The binder covered a surface of the bacterial transcription elongation factor GreA where strands, helices and loops meet, and where nonpolar side chains lie among lysines and other polar residues. The binder itself was a helical minibinder of 87 residues.

Target sequence: MKKNYLSKEGYERLDNELRDLKTRGRREIAEEIAEARAKGDLSENAEYDAAKEAQGHLESRIAELENTLATSSIIDEKNIDDTKAYLLSTVTILNHNTNKEMQYTLVSKDEADFKAKKISVDSPIGQAILGKEVGDVVEADVPAGKLKLEIKKIERR

Starting binder sequence: SKKERMLRLLAEVKAEVARLKKEGLSREEAVRAITRQFKRLIPVFGDDYELPIMTAFDQIAEGGTARKVLDLAEEALEVLQREVEAQ

Predicted complex (target, then binder):
Amino acid sequence: MKKNYLSKEGYERLDNELRDLKTRGRREIAEEIAEARAKGDLSENAEYDAAKEAQGHLESRIAELENTLATSSIIDEKNIDDTKAYLLSTVTILNHNTNKEMQYTLVSKDEADFKAKKISVDSPIGQAILGKEVGDVVEADVPAGKLKLEIKKIERR
Amino acid sequence: SKKERMLRLLAEVKAEVARLKKEGLSREEAVRAITRQFKRLIPVFGDDYELPIMTAFDQIAEGGTARKVLDLAEEALEVLQREVEAQ
């Protein structure tokens, strides 16, 4: 099971989205289904089927948010062990395959940004680095192969 | 030149991603297709790009739907193109 870390603000944003989907979102889908049923015989199945498919997507998003929130830990800045990589840590990583260094910032999944060198803590590379210290050597299994990485430096904002 | 080879390969991969977006792929099919395309970049781009390209794969594979996977791939390819063009 992946470790999930969120800032307080990140948790609140996802929680607000979940509440909105469970109230307004479900109500709107119910209205779409009812409208499709009201439109008559021949078009009813196609429009009804489309509305039911949209309902499925809505419920899938709700389940995803419920699981994310249930499995997340909110970062408490007062208790962070500054020697370890956590959310919002900037890490310098040595690639043992090439002896090249890169610097990345660990962020939540929703804040990942390849251009800004922000990697998700939920990704295989992020999971391999999360909780590690300077000098640790980790392996990350990514779709393109294996990376052998050494943590050279950890900085926090 | 190497820069020209990099840009031509990027154009090919970007075109393939655009084509893939039109095929009702599952998430897993999209990840496999993108993995094959991005693996083509590594030998042409070289050692300075191995970790950046692998990191892009990592982020792309975390997309929850085929559409998100393919959108993330397009974003990563645009970033790589801008970096190559700036050299």

The binder's third helix made most of the contacts, reaching from Asn95 and Lys100 of GreA across Met102 and Tyr104 to Pro143 and Ala144. Its fourth helix lay against the target's Phe114, Lys115 and Lys117. All structures and effects on binding described here were computed, not measured. Each candidate carried one substitution in the binder and was compared with the best design so far.

Changing Glu62 to Arg lowered predicted affinity. The glutamate, in the third helix, had rested against the target's Ser123, whereas the arginine variant could not be placed reliably on GreA. A long, positively charged side chain may have been a poor match for this site.

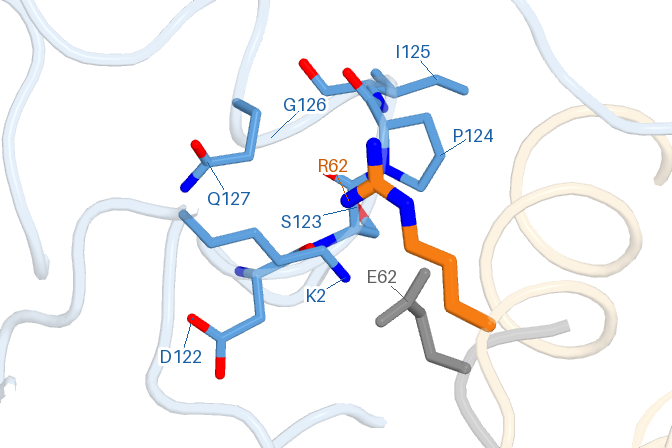
Glu62 to Arg, overlaid on the earlier design's pose, with the old side chain in gray, the new one in orange and target residues, including Asp122, Ser123 and Pro124, in blue. Only one of the repeated predictions is pictured each time, with dashes for its possible hydrogen bonds; the text follows the consensus of the predictions, so the two can differ.

With Leu51 changed to Ile, predicted binding was weaker. Leucine had extended from the third helix to Met102 and Tyr104 of GreA, and no dependable binding arrangement emerged with isoleucine. The two residues are the same size, so branching close to the backbone was a plausible cause.

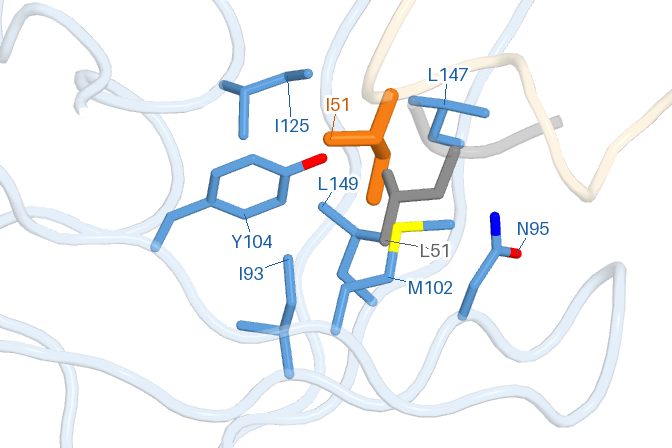
Leu51 to Ile, among target residues including Met102, Tyr104 and Leu147.

Substitution of Val79 to Leu, in the fourth helix, was predicted to weaken binding. Valine had touched the target's Phe114 and Lys115. The longer leucine may have fitted less well there, although the modelled complex was too uncertain to show this.

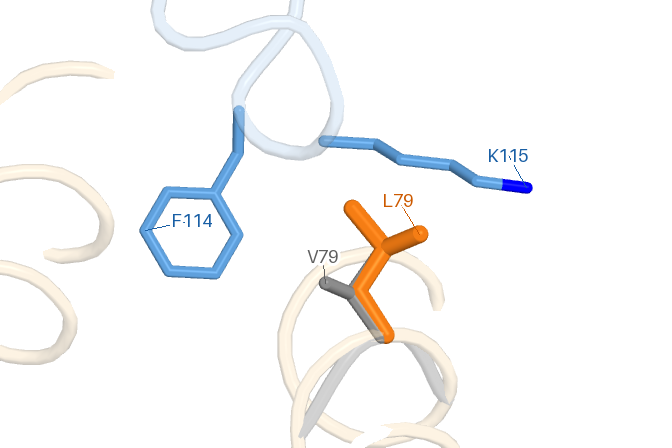
Val79 to Leu, overlaid on the earlier pose beside target residues Phe114 and Lys115.

Predicted affinity fell when Ala56 was changed to Trp. This third-helix alanine had sat against Phe114 of GreA, and the variant had no well-defined position on the target. The large, rigid indole may have crowded the phenylalanine ring.

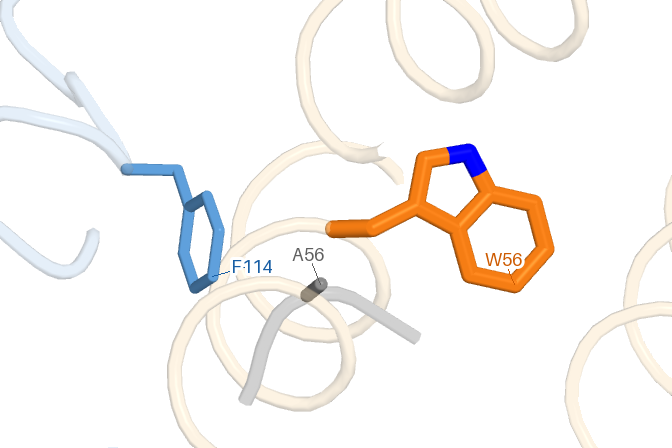
Ala56 to Trp, superimposed on the earlier pose with the target's Phe114.

The change of Leu80 to Trp was expected to reduce affinity. Leucine had met the same target residue, Phe114, from the fourth helix. Excess bulk was again a possible explanation, but no contacts could be assigned to the tryptophan with confidence.

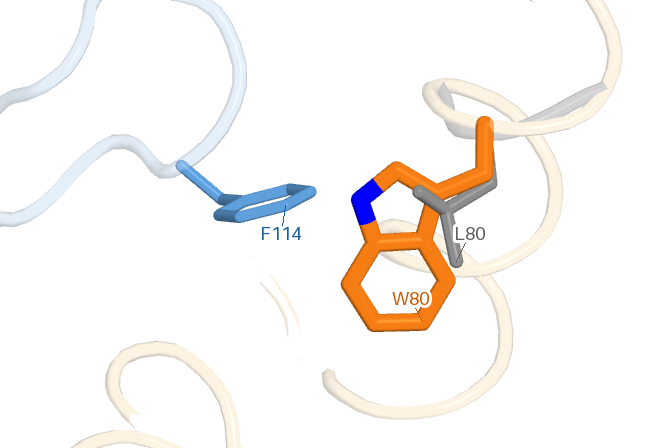
Leu80 to Trp, laid onto the earlier pose next to the target's Phe114.

For Lys39 to Phe, in the second helix, predicted affinity decreased. The lysine had leaned on Ala144 in a target loop, while the placement of the variant was uncertain. That contact alone did not explain the result, though a flexible polar side chain may have suited the site better than an aromatic ring.

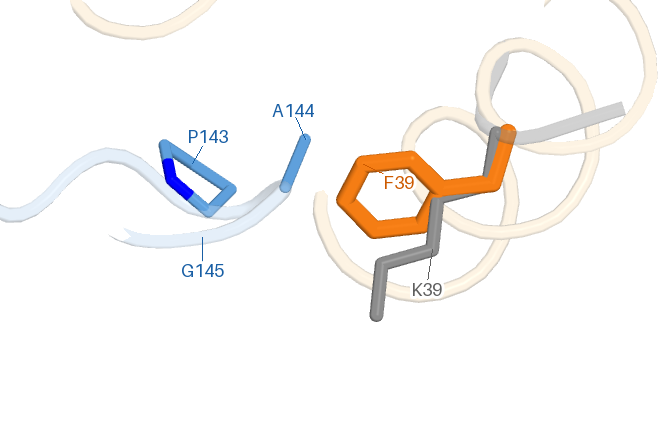
Lys39 to Phe, overlaid on the earlier pose near target residues Pro143, Ala144 and Gly145.

Changing Val79 to Lys gave weaker predicted binding. The valine's contacts with Phe114 and Lys115 of GreA gave way to a poorly defined complex. Loss of a compact nonpolar side chain may have been compounded by repulsion from the target's Lys115 and Lys117.

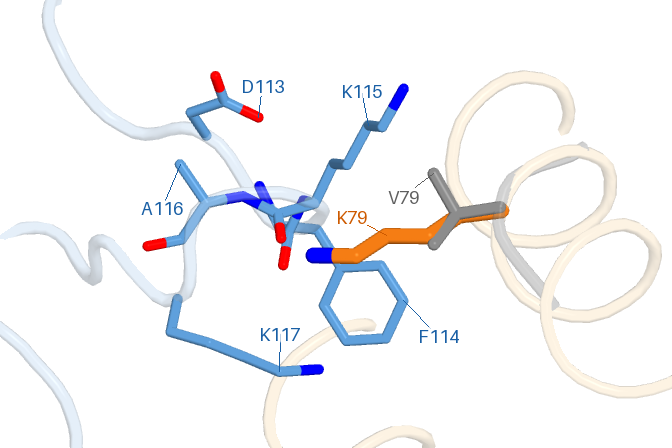
Val79 to Lys, superimposed on the earlier pose with target residues Asp113 through Lys117.

Substitution of Glu50 to Asp lowered predicted affinity. From the third helix, the glutamate had hydrogen-bonded to the target's Asn95 and lain against Thr98. Aspartate keeps the charge but is one methylene shorter, so it may have lacked the necessary reach; its own contacts could not be established.

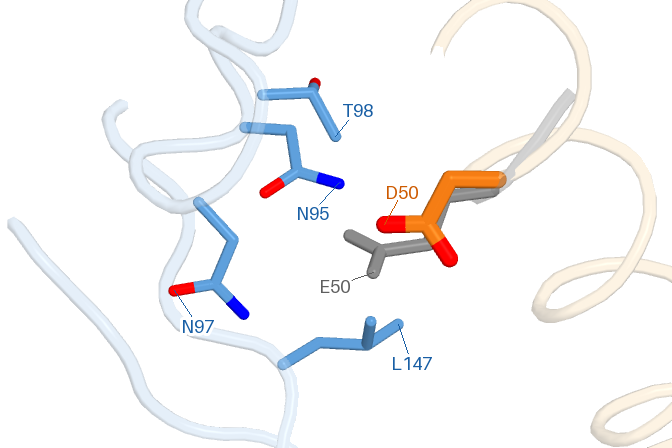
Glu50 to Asp, with target residues Asn95, Asn97, Thr98 and Leu147.

The candidate with Leu51 changed to Phe was predicted to bind more weakly. No trustworthy interface replaced the one in which leucine had met Met102 and Tyr104 of GreA. Together with the isoleucine result, this suggested that the site depended on the shape of leucine as well as its hydrophobicity.

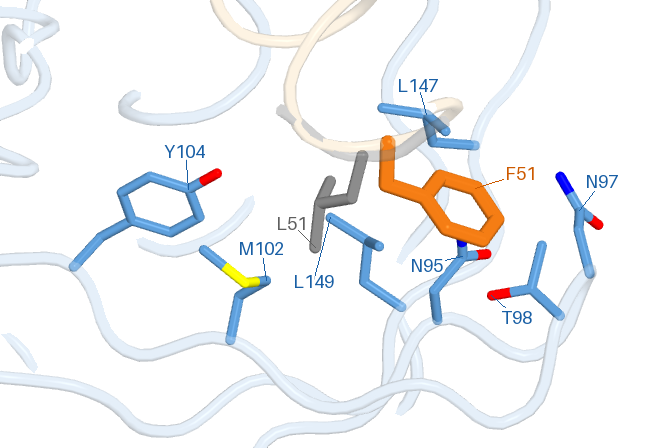
Leu51 to Phe, overlaid on the earlier pose among target residues including Asn95, Met102, Tyr104 and Leu149.

Predicted affinity decreased on changing Asp48 to Gln. The aspartate, in the third helix, had formed a salt bridge with the target's Lys100. Neutral glutamine cannot supply that charge pairing, which may be why the variant found no convincing position on GreA.

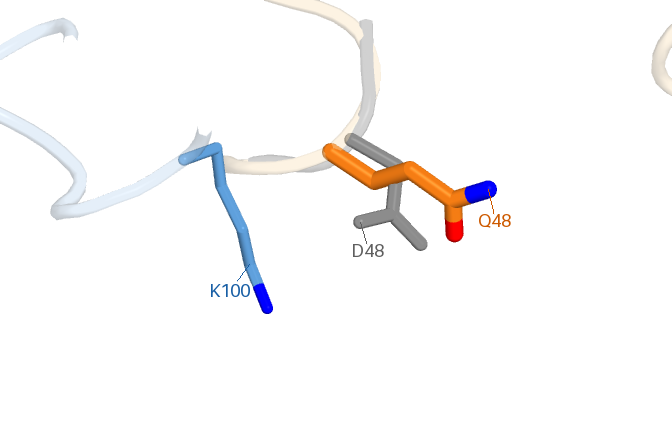
Asp48 to Gln, beside the target's Lys100.

Changing Ala56 to Met raised predicted affinity, and this candidate replaced the starting sequence as the best design so far. Like alanine, methionine lay against Phe114 of GreA, and its flexible chain could plausibly cover more of the ring without the crowding suspected for tryptophan. Elsewhere, the binder's Leu51 gained contact with the target's Leu149, and its Thr55 and Gln59 with the target's Ile119. Gln59 lost its hydrogen bond to the backbone of Phe114, and the binder's Leu80 no longer touched that residue.

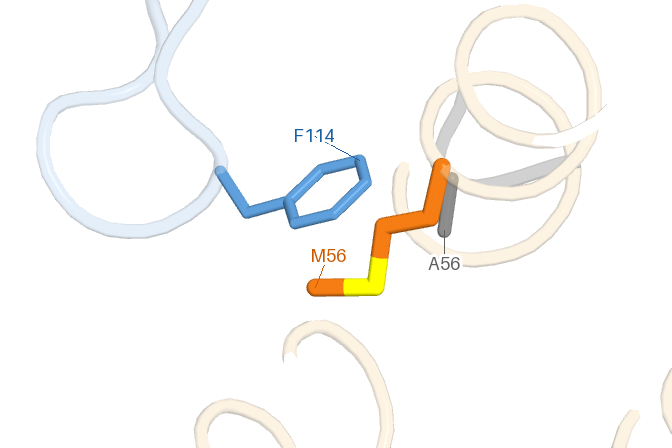
Ala56 to Met, next to the target's Phe114.

With Met56 carried forward, changing Gly63 to Lys made predicted binding much weaker. The glycine, in the loop after the third helix, had made no persistent contact with GreA, and the variant could not be positioned reliably. Contacts therefore offered no explanation, but the loop may have needed a backbone conformation that glycine adopts most easily.

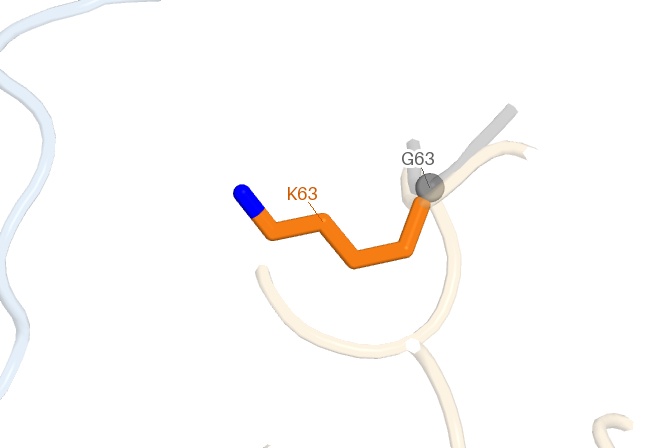
Gly63 to Lys, with no target residue near enough to be drawn.

Substitution of Val79 to Glu was expected to reduce affinity. Glutamate kept the valine's contact with the target's Lys115 but formed no salt bridge. The binder's Gln59 traded Ile119 of GreA for Ala112, while its Leu51 and Leu72 lost contact with the target's Leu149 and Phe114, respectively. Since nonpolar, positive and negative replacements had all fared worse, the small size of valine seemed to matter.

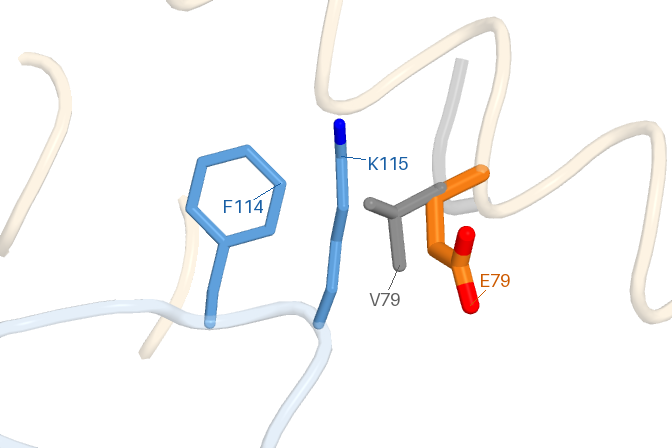
Val79 to Glu, with target residues Phe114 and Lys115.

When Glu50 was changed to Ile, predicted affinity fell sharply. An isoleucine side chain cannot reproduce the glutamate's hydrogen bond to Asn95 of GreA, and the resulting complex was ill defined. A nonpolar group probably did not suit this polar part of the target.

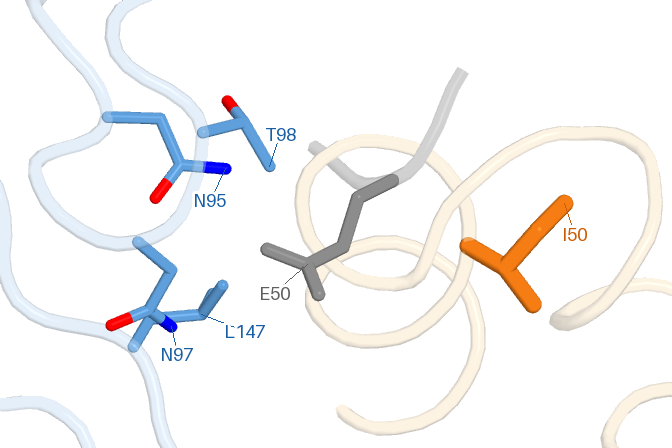
Glu50 to Ile, laid onto the earlier pose near target residues Asn95, Asn97 and Thr98.

Changing Glu50 to Ala was predicted to weaken binding greatly. It removed most of the side chain that had engaged the target's Asn95 and Thr98, and left the binding mode uncertain. The aspartate, isoleucine and alanine results together implied a need for both length and a hydrogen-bonding end.

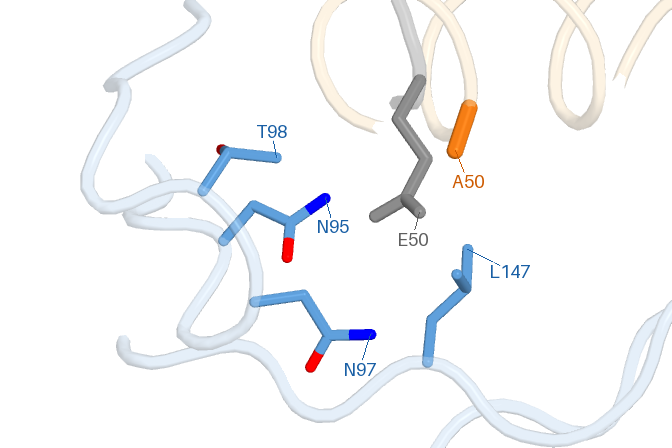
Glu50 to Ala, with Asn95, Asn97, Thr98 and Leu147 of the target.

Substitution of Glu62 to Met was expected to enhance affinity, and it joined Met56 in the best design so far. Methionine retained the contact with the target's Ser123 and added one with Asp122, while the binder's Glu50 gained a hydrogen bond to Asn97 of GreA. Given the earlier arginine result, an uncharged chain may have fitted better than either charge in a region containing both Asp122 and Lys109 of the target.

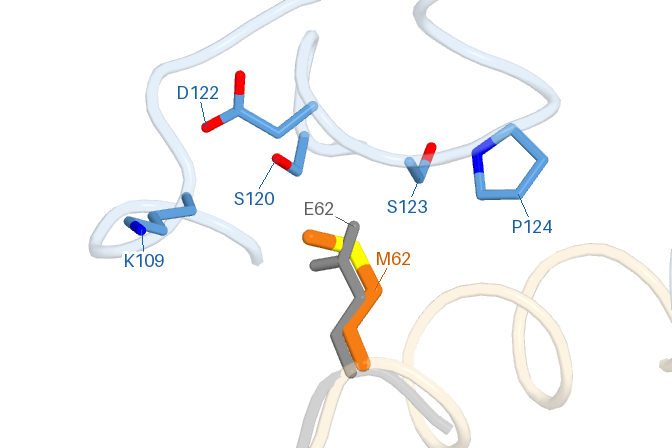
Glu62 to Met, among target residues including Lys109, Asp122 and Ser123.

On changing Phe57 to Val, predicted affinity increased greatly, and the substitution was kept. Both side chains touched the target's Pro143 from the third helix, but new contacts appeared between the binder's Thr35 and the target's Ala144, and between the binder's Asp58 and Pro143. The smaller valine may have let this target loop settle closer to the binder.

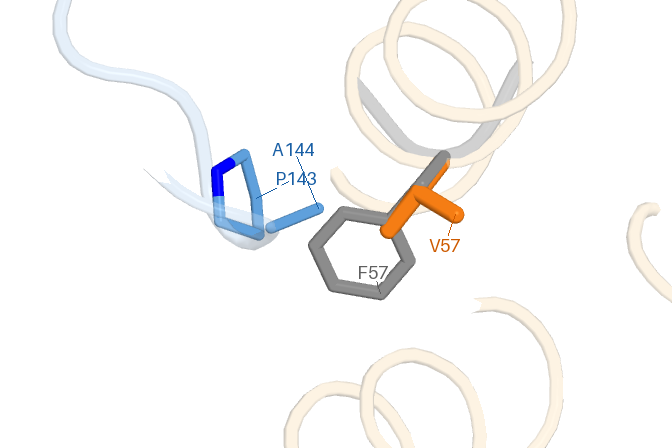
Phe57 to Val, beside target residues Pro143 and Ala144.

The best design overall combined Ala56 to Met, Phe57 to Val and Glu62 to Met. Its predicted binding was much stronger than that of the starting design, and its interface was modelled with confidence.

Final binder sequence: SKKERMLRLLAEVKAEVARLKKEGLSREEAVRAITRQFKRLIPVFGDDYELPIMTMVDQIAMGGTARKVLDLAEEALEVLQREVEAQ

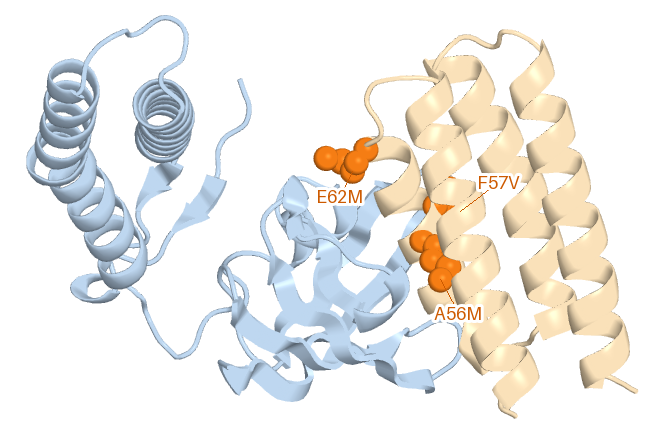
The whole final complex, with GreA in pale blue, the binder in pale orange and the substituted side chains Met56, Val57 and Met62 as orange spheres.

The predictions favored a binder whose third helix carried the interface. At one end, they preferred an acidic residue at position 48 to pair with the target's Lys100, and glutamate at 50 to reach Asn95. Leucine at 51 best suited the hydrophobic patch formed by Ile93, Met102, Tyr104, Leu147 and Leu149 of GreA. Further along, they favored a flexible nonpolar chain at 56 against the target's Phe114, a small one at 57 against Pro143, and an uncharged one at 62 beside Lys109, Asp122 and Ser123. The binder's Met54, Thr55, Asp58, Gln59 and Glu83 also contributed modelled contacts, but were not varied. Compact valine was preferred at binder position 79, lysine over phenylalanine at 39, and glycine over lysine at 63. The predictions argued against tryptophan at 56 or 80, arginine at 62, neutralizing Asp48, and shortening Glu50 or making it nonpolar.